The target is the ribonuclease E inhibitor RraB from Thalassotalea euphylliae.

Target sequence: MSFPNDETGNVLQEMQQAGIELNEMHDVVFFQLFEQKAQAEQLVAHLQAVAPDMVVELHPDETPNVWDVDCTVRMVPSYEGIVAQEAEFEQLAAKFSGYNDGWGIEA

Starting nanobody, numbered sequentially along the chain: QVQLVESGGGLVQSGDSLRLSCTASGRTLLFNGMGWYRQAPGKRRELVADINLAGKTNYADSVKGRFTISRDNTKDTVYLQMNSLKPEDTAVYYCNAIRPITRRRYWGKGTQVTVSS

Folding the sequences together gives this model.
């Protein structure tokens, strides 16, 4: 399977080369950052309302005064799926003054 | 939350070998890269070796031919085999992991390696 030659595609290519079955369901964690806990709590409350089955965790970051919201999505991690989910989280985080901070596949 | 835990440090003599290991715990991710840095007293933390998910390695010139990095993706663990140790290898060795896209780095607390002459 070939992937586009960009950062996301290169990561997926490396995962495939490492033997990860990218055509199967995985728990994919999408990370969001906030500079105020109340803003992070607003995203969590929103997600609890619109996506009640999503696993969402809020915790302090190692960087002082930074808060993480970790959103776990069970999905097939196709290139198009990852890009679409990142774009959706980028818009949602921005509504509450947060930012995307990447993603990872849970082992 | 991701936590990296190093082990395998200690006091050895010049010419000895050590094997460091570092395991991710808490949230277990398929990290884009894992590696080892070291910091001697009064010096900057420096890259020793790193390895990506596909197994491609990179080494500092000072350790090439003596150190070997490897990883076990099934255990979320990275290893550093250190052969022909020298007193100048004395440092705290830190494990590092990087997740995709943002290059967010996770660091261990470090393990001391001391090489006596």
């Amino acid at each position: 399977m070939s992937f586009p030659n960009d950062e996301t595609g290169n990561v997926l290519q490396e995962m495939q080369q490492a033997g990860i079955e990218l055509n199967e369901m995985h728990d994919v964690v999408f990370f969001q950052l906030f500079e105020q806990k109340a803003q992070a709590e607003q995203l969590v409350a929103h997600l609890q309302a619109v996506a009640p089955d999503m696993v969402v965790e809020l915790h302090p970051d190692e960087t002082p005064n930074v808060w993480d919201v970790d959103c776990t999505v069970r999905m097939v991690p196709s290139y198009e799926g990852i890009v679409a989910q990142e774009a959706e989280f980028e818009q949602l985080a921005a509504k509450f003054s947060g930012y995307n901070d990447g993603w990872g596949i849970e082992a | 939350q991701v936590q990296l835990v190093e082990s395998g440090g200690g006091l050895v003599q010049s010419g000895d070998s050590l094997r460091l290991s570092c395991t991710a715990s808490g949230r277990t991710l398929l990290f884009n890269g894992m590696g080892w840095y070291r910091q001697a007293p009064g010096k900057r933390r420096e890259l020793v070796a790193d390895i990506n998910l596909a197994g491609k390695t990179n080494y500092a010139d000072s350790v090439k031919g003596r150190f070997t990095i490897s990883r076990d993706n099934t255990k979320d663990t990275v290893y550093l085999q250190m052969n022909s140790l020298k007193p100048e290898d004395t440092a705290v060795y830190y494990c590092n992991a990087i997740r995709p896209i943002t290059r967010r780095r996770y660091w261990g607390k470090g393990t001391q390696v001391t090489v006596s002459s």

All structures and outcomes here come from computation, and none has been measured in an experiment.

Q: Is P100T+R104M predicted to make the binder stickier to the target?

A: No, less sticky, so the starting design remains the baseline. In the binder's CDR3, Pro100 packs against target Val11 and Trp103, while Arg104 rests on target Leu33 and forms salt bridges with Asp61, Asp68 and Asp101. Methionine cannot pair with those acids, which may explain the loss, but the variant has no reliable pose to confirm it.

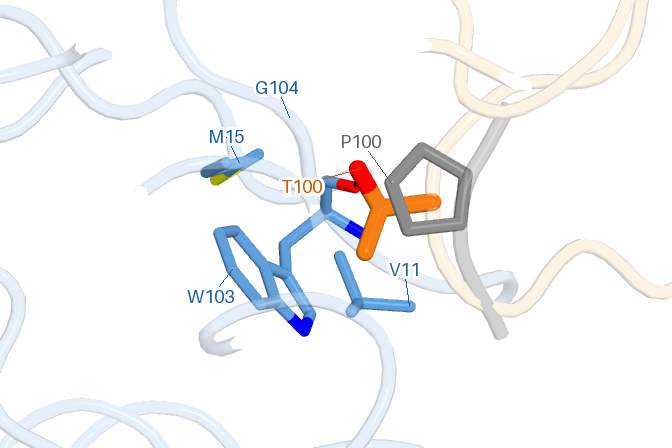
P100T beside target Val11, Met15 and Trp103, with the old side chain gray, the new one orange and target residues blue. Dashes in these pictures mark polar contacts in a single prediction; the text counts only contacts that most of the models share.

Q: True or false: with R27N+T28S, the binder is predicted to bind less well than the baseline.

A: True, it binds less well in the model, and its position is uncertain. Binder Arg27, in CDR1, lies against target Val29 and pairs with Glu57, Asp70 and Glu106. Short, neutral asparagine seems a poor substitute. Binder Thr28 hydrogen-bonds to target Ala107 backbone to backbone, which serine could in principle also do.

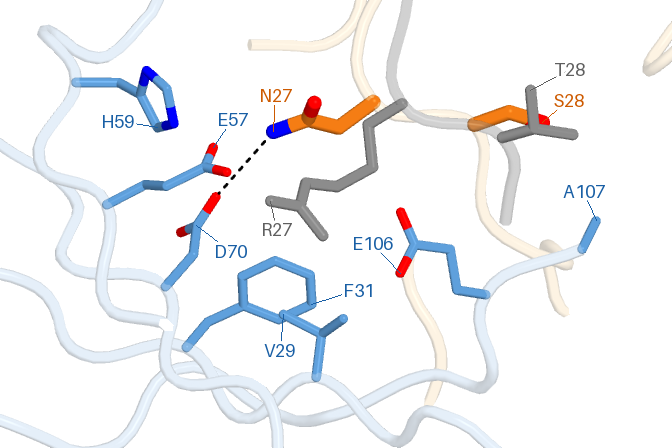
R27N+T28S near target Glu57, Asp70, Glu106 and Ala107.

Q: Could you say whether the binder is predicted to attach better after R27Y+L30M?

A: No, far less well, with no dependable pose. Tyrosine removes the charge of binder Arg27. Binder Leu30, also in CDR1, nestles against target Ile20, Ile105 and Ala107 and shares a backbone hydrogen bond with Ile105. Methionine is hydrophobic too, but may fit there less snugly.

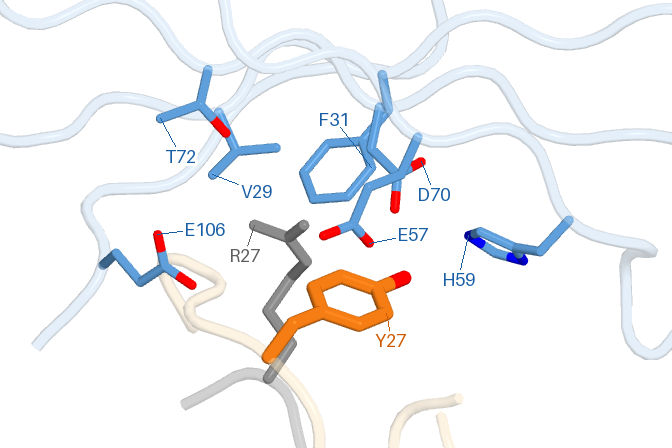
R27Y overlaid on the baseline pose, near target Glu57, Asp70 and Glu106.

Q: What is the computed verdict on L29I+L53A: tighter, looser or the same binding?

A: Much looser, and the binder cannot be placed reliably. Its Leu29, in CDR1, packs against target Phe31, and its Leu53, in CDR2, covers Met15 and Ala18 on a target helix. Isoleucine branches closer to the backbone and alanine has little reach, so either change could spoil hydrophobic packing.

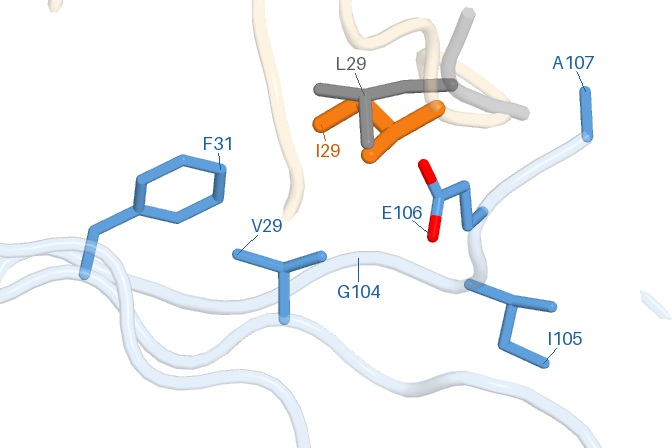
L29I beside target Val29 and Phe31.

Q: Would you expect L53N+A54M to help the binder engage the target?

A: No, it should hinder engagement severely. Polar asparagine replaces the binder leucine facing target Met15 and Ala18. Neighbouring Ala54 only grazes target Glu14 and Gln17, and methionine might crowd that helix. With no trustworthy pose, both explanations are inferences.

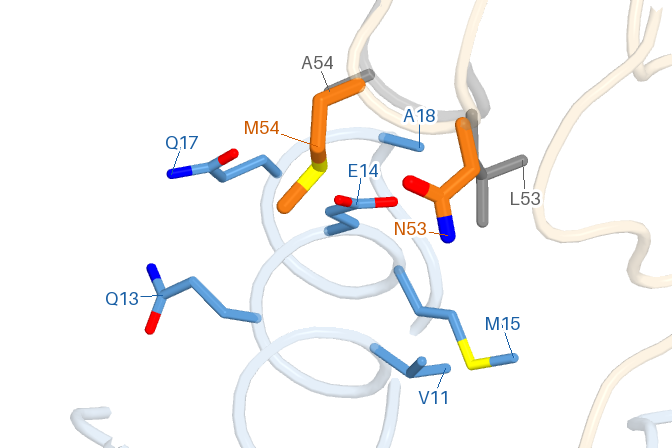
L53N+A54M overlaid on the baseline pose, near target Glu14, Met15, Gln17 and Ala18.

Q: Is P100V+T102Y predicted to make the binder stickier?

A: No, far less sticky, with no settled pose. Valine keeps a hydrophobic group where binder Pro100 meets target Val11 and Trp103, so oiliness there is apparently no guarantee. Binder Thr102 lies against target Asp101, where a tyrosine ring may be too bulky.

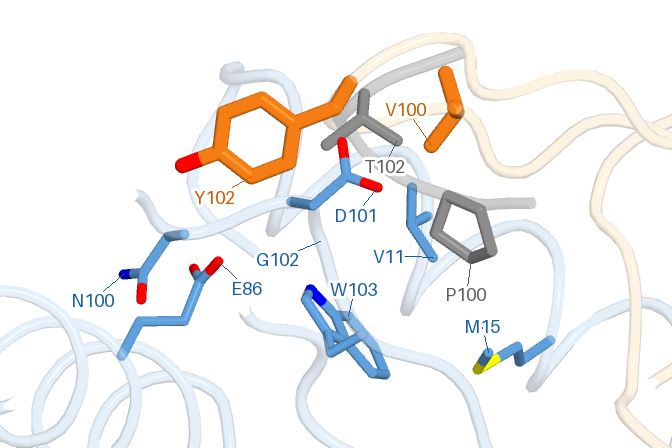
P100V+T102Y near target Val11, Asp101 and Trp103.

Q: True or false: with L53E+I101Y, predicted binding falls below the baseline's.

A: True, far below. Glutamate brings a negative charge to the binder position facing nonpolar target Met15 and Ala18. Binder Ile101, in CDR3, fits against target Glu7, Gly102 and Trp103, perhaps too closely for tyrosine. The model finds no convincing arrangement.

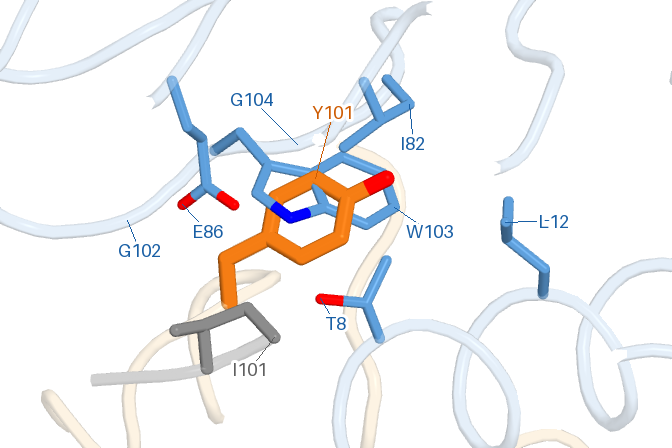
I101Y overlaid on the baseline pose, near target Thr8, Gly102 and Trp103.

Q: Could you say whether R27W+L29P is predicted to improve attachment?

A: No, the modelled binder attaches much less well and lacks a clear pose. Tryptophan cannot reproduce the salt bridges of binder Arg27. Proline shortens the side chain facing target Phe31 and may also bend CDR1 between residues that hydrogen-bond to the target's backbone.

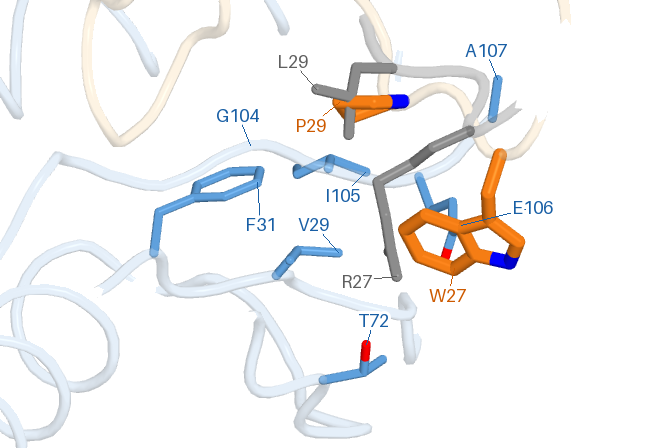
R27W+L29P overlaid on the baseline pose, near target Val29, Phe31 and Glu106.

Q: Give a computed verdict on L30F+R99Y: tighter, looser or the same?

A: Looser, with the new contacts unresolved. Phenylalanine may be too large for the place binder Leu30 occupies beside target Ile20 and Ile105. Binder Arg99, in CDR3, lies on target Phe31 and holds Asp101 by a salt bridge and a hydrogen bond to its backbone. Tyrosine could supply packing but no charge.

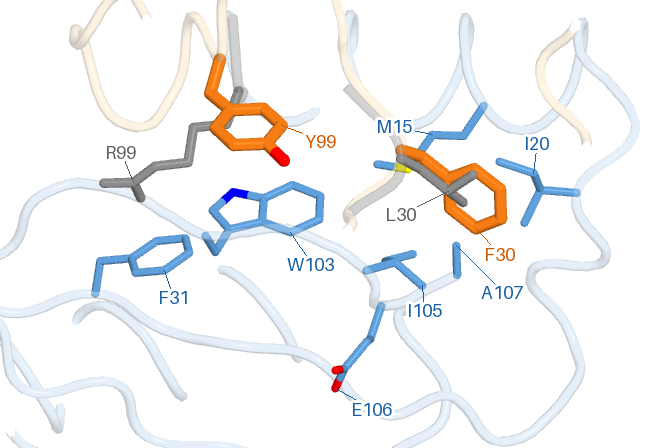
L30F+R99Y near target Ile20, Phe31 and Ile105.

Q: Would you expect A54F+P100S to help engagement?

A: No, it should hinder it greatly. A large ring replaces binder Ala54 at the edge of target Glu14 and Gln17, while serine gives up the proline ring that meets target Val11 and Trp103. Crowding or a floppier loop could be responsible, but the pose is too uncertain to tell.

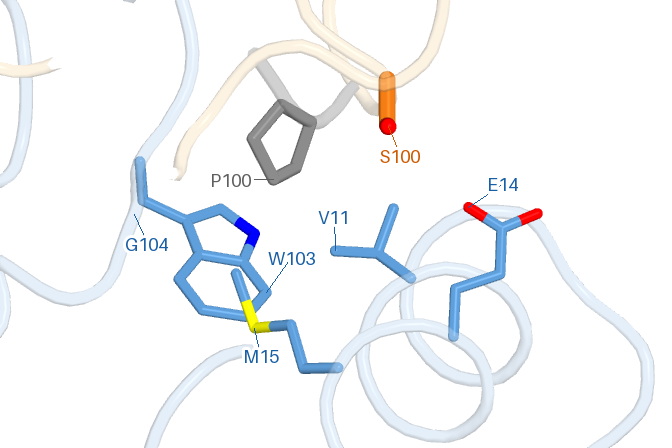
P100S near target Val11, Met15 and Trp103.

Q: Is L30A+Y106I predicted to make the binder stickier?

A: No, much less sticky, and no credible pose emerges. Alanine removes most of the side chain that binder Leu30 sets against target Ile20, Ile105 and Ala107. Binder Tyr106, in CDR3, merely brushes target Phe31, so the leucine is the likelier loss, although the tyrosine could support its own loop.

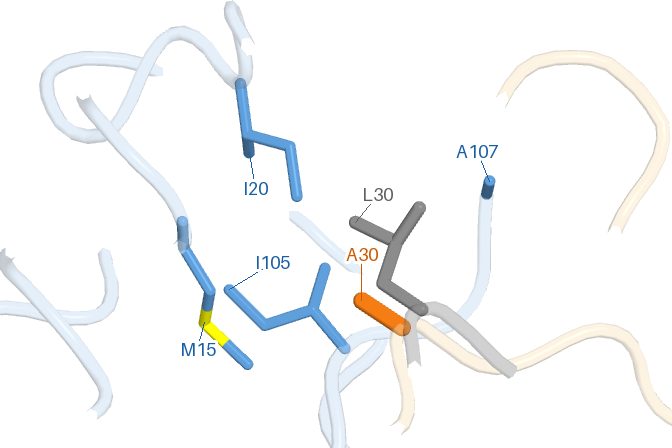
L30A beside target Ile20, Ile105 and Ala107.

Q: True or false: with R27A+I101Y, the binder is expected to bind less well than the baseline.

A: True, far less well, without a reliable placement. Alanine strips away the charge and reach of binder Arg27, while tyrosine again adds bulk where binder Ile101 meets target Gly102 and Trp103. Both changes are plausible causes.

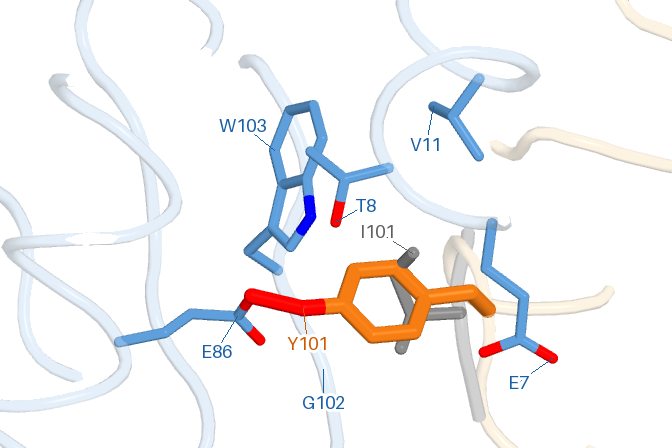
I101Y near target Glu7, Gly102 and Trp103.

Q: Could you say whether the binder is predicted to attach better after N32P+P100D?

A: Yes, it attaches better in the model, and this becomes the baseline. Binder Pro32, in CDR1, skims target Val11 and Glu14 just as asparagine did. Binder Asp100 trades proline's packing for light contact with target Asp101, Gly102 and Trp103. Elsewhere, binder Leu29 gains packing on target Glu106 and binder Asn52 on target Glu14, while binder Leu53 and Thr102 lose theirs on target Ala18 and Asp101, respectively. These contacts do not readily explain the gain; altered loop shapes might.

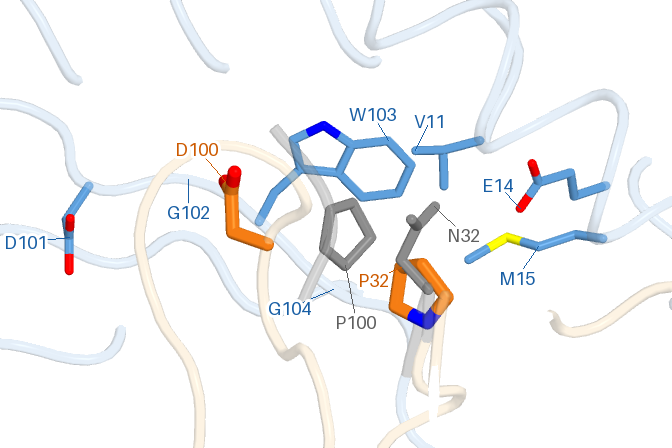
N32P+P100D near target Val11, Glu14, Asp101 and Trp103.

Q: What is the computed verdict on R27N+R99M: tighter, looser or the same?

A: Far looser, and the pose is undetermined. In this baseline, binder Arg27 pairs with target Glu57 and Glu106, and binder Arg99 with target Asp101. Neutralizing both probably removes much of the attraction to this acidic surface, even if methionine could still lie on target Phe31.

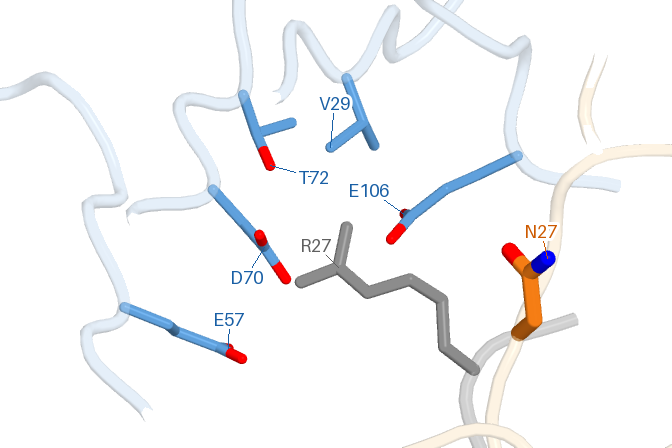
R27N overlaid on the baseline pose, near target Glu57, Asp70 and Glu106.

Q: Would you expect L29F+N52S to help the binder engage the target?

A: Yes, it should help, and both changes carry forward. Binder Leu29 touched target Phe31 and Glu106; phenylalanine spreads over Val29, Phe31 and Gly104, a flat ring plausibly suiting these strand residues. In CDR2, binder Ser52 hydrogen-bonds to target Glu14, where asparagine only packed. Binder Leu53 regains target Ala18 and swaps packing on Glu14 for a backbone hydrogen bond. Binder Arg27 adds packing on target Glu106, while binder Arg104 loses its salt bridge to target Asp68. Neither change can be credited alone.

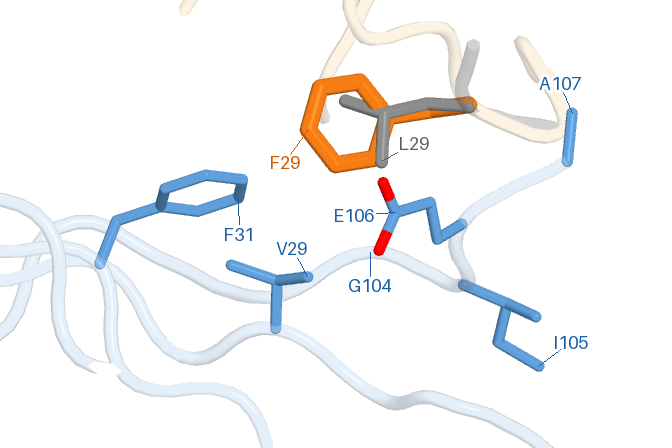
L29F beside target Val29, Phe31 and Gly104.

Q: Is L30E+R104N predicted to make the binder stickier?

A: No, far less sticky, with no dependable pose. Glutamate puts a charge where binder Leu30 meets hydrophobic target Ile20 and Ile105. Asparagine forfeits the salt bridges from binder Arg104 to target Asp61 and Asp101. Both look like chemical mismatches.

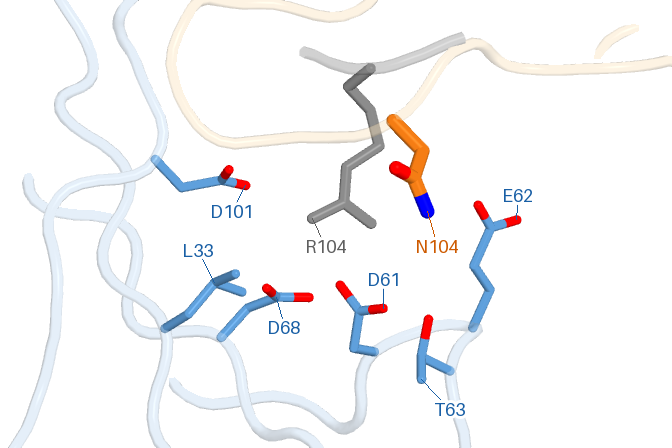
R104N overlaid on the baseline pose, near target Asp61, Asp68 and Asp101.

Q: True or false: with T28I+T102S, the binder is predicted to bind less well than the baseline.

A: False; it binds better in the model, and both changes are kept. Binder Ile28 preserves threonine's backbone hydrogen bond to target Ala107 and adds packing against it. Binder Thr102 had come to rest on target Glu7; serine instead hydrogen-bonds to the backbone of target Asp101. Binder Asp100 and Ile101 gain hydrogen bonds to the backbone of target Trp103, and Ile101 also packs on target Gly102, though binder Leu53 loses its hydrogen bond to target Glu14. The smaller serine may let CDR3 settle along the target strand, but the two changes share the credit.

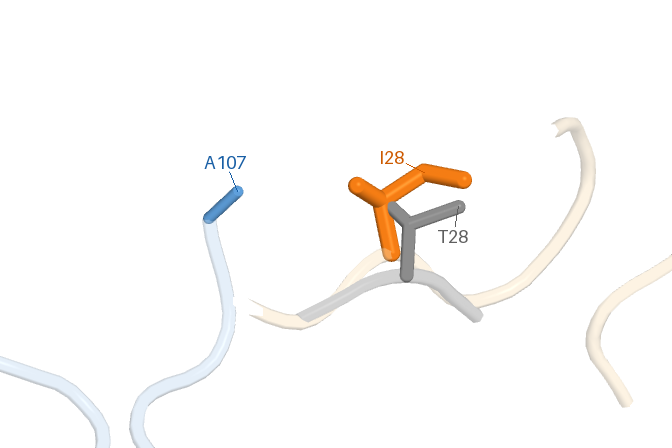
T28I beside target Ala107.

The best design carries T28I+L29F+N32P+N52S+P100D+T102S. It is predicted to bind far better than the start, with moderate confidence in the modelled interface.

Final sequence: QVQLVESGGGLVQSGDSLRLSCTASGRIFLFPGMGWYRQAPGKRRELVADISLAGKTNYADSVKGRFTISRDNTKDTVYLQMNSLKPEDTAVYYCNAIRDISRRRYWGKGTQVTVSS

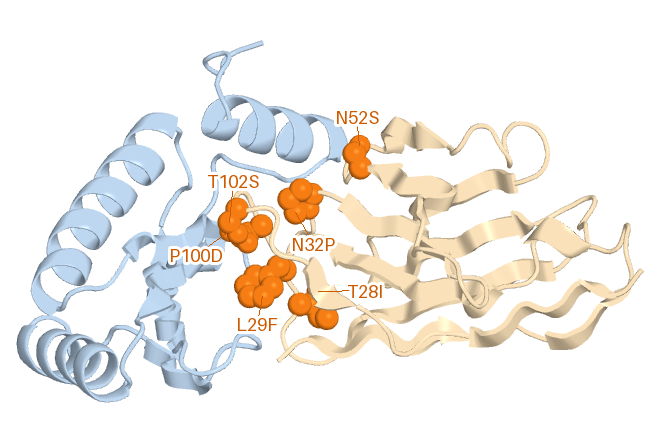
The final complex, with the target pale blue, the binder pale orange and side chains that differ from the start as orange spheres.

Because changes always come in pairs, what this target wants from each binder position is inferred. The predictions favor arginines facing its acidic residues: binder Arg27 for target Glu57, Asp70 and Glu106, binder Arg99 for target Asp101, and binder Arg104 for target Asp61 and Asp101.

They also favor well-fitted hydrophobic side chains: binder Ile28 on target Ala107, Phe29 on target Val29 and Phe31, Leu30 on target Ile20 and Ile105, Leu53 on target Met15 and Ala18, and Ile101 on target Val11 and Trp103. Backbone hydrogen bonds from binder positions 28, 30 and 101 secure the target's terminal strand and tail. Small serines at binder positions 52 and 102 suit hydrogen bonding to target Glu14 and the backbone of Asp101. Binder Asp100, introduced with Pro32, ends up hydrogen-bonded to the backbone of target Trp103.

The predictions argue against neutralizing those arginines, replacing binder Leu30 or Leu53, or putting bulky side chains at binder positions 54, 101 and 102.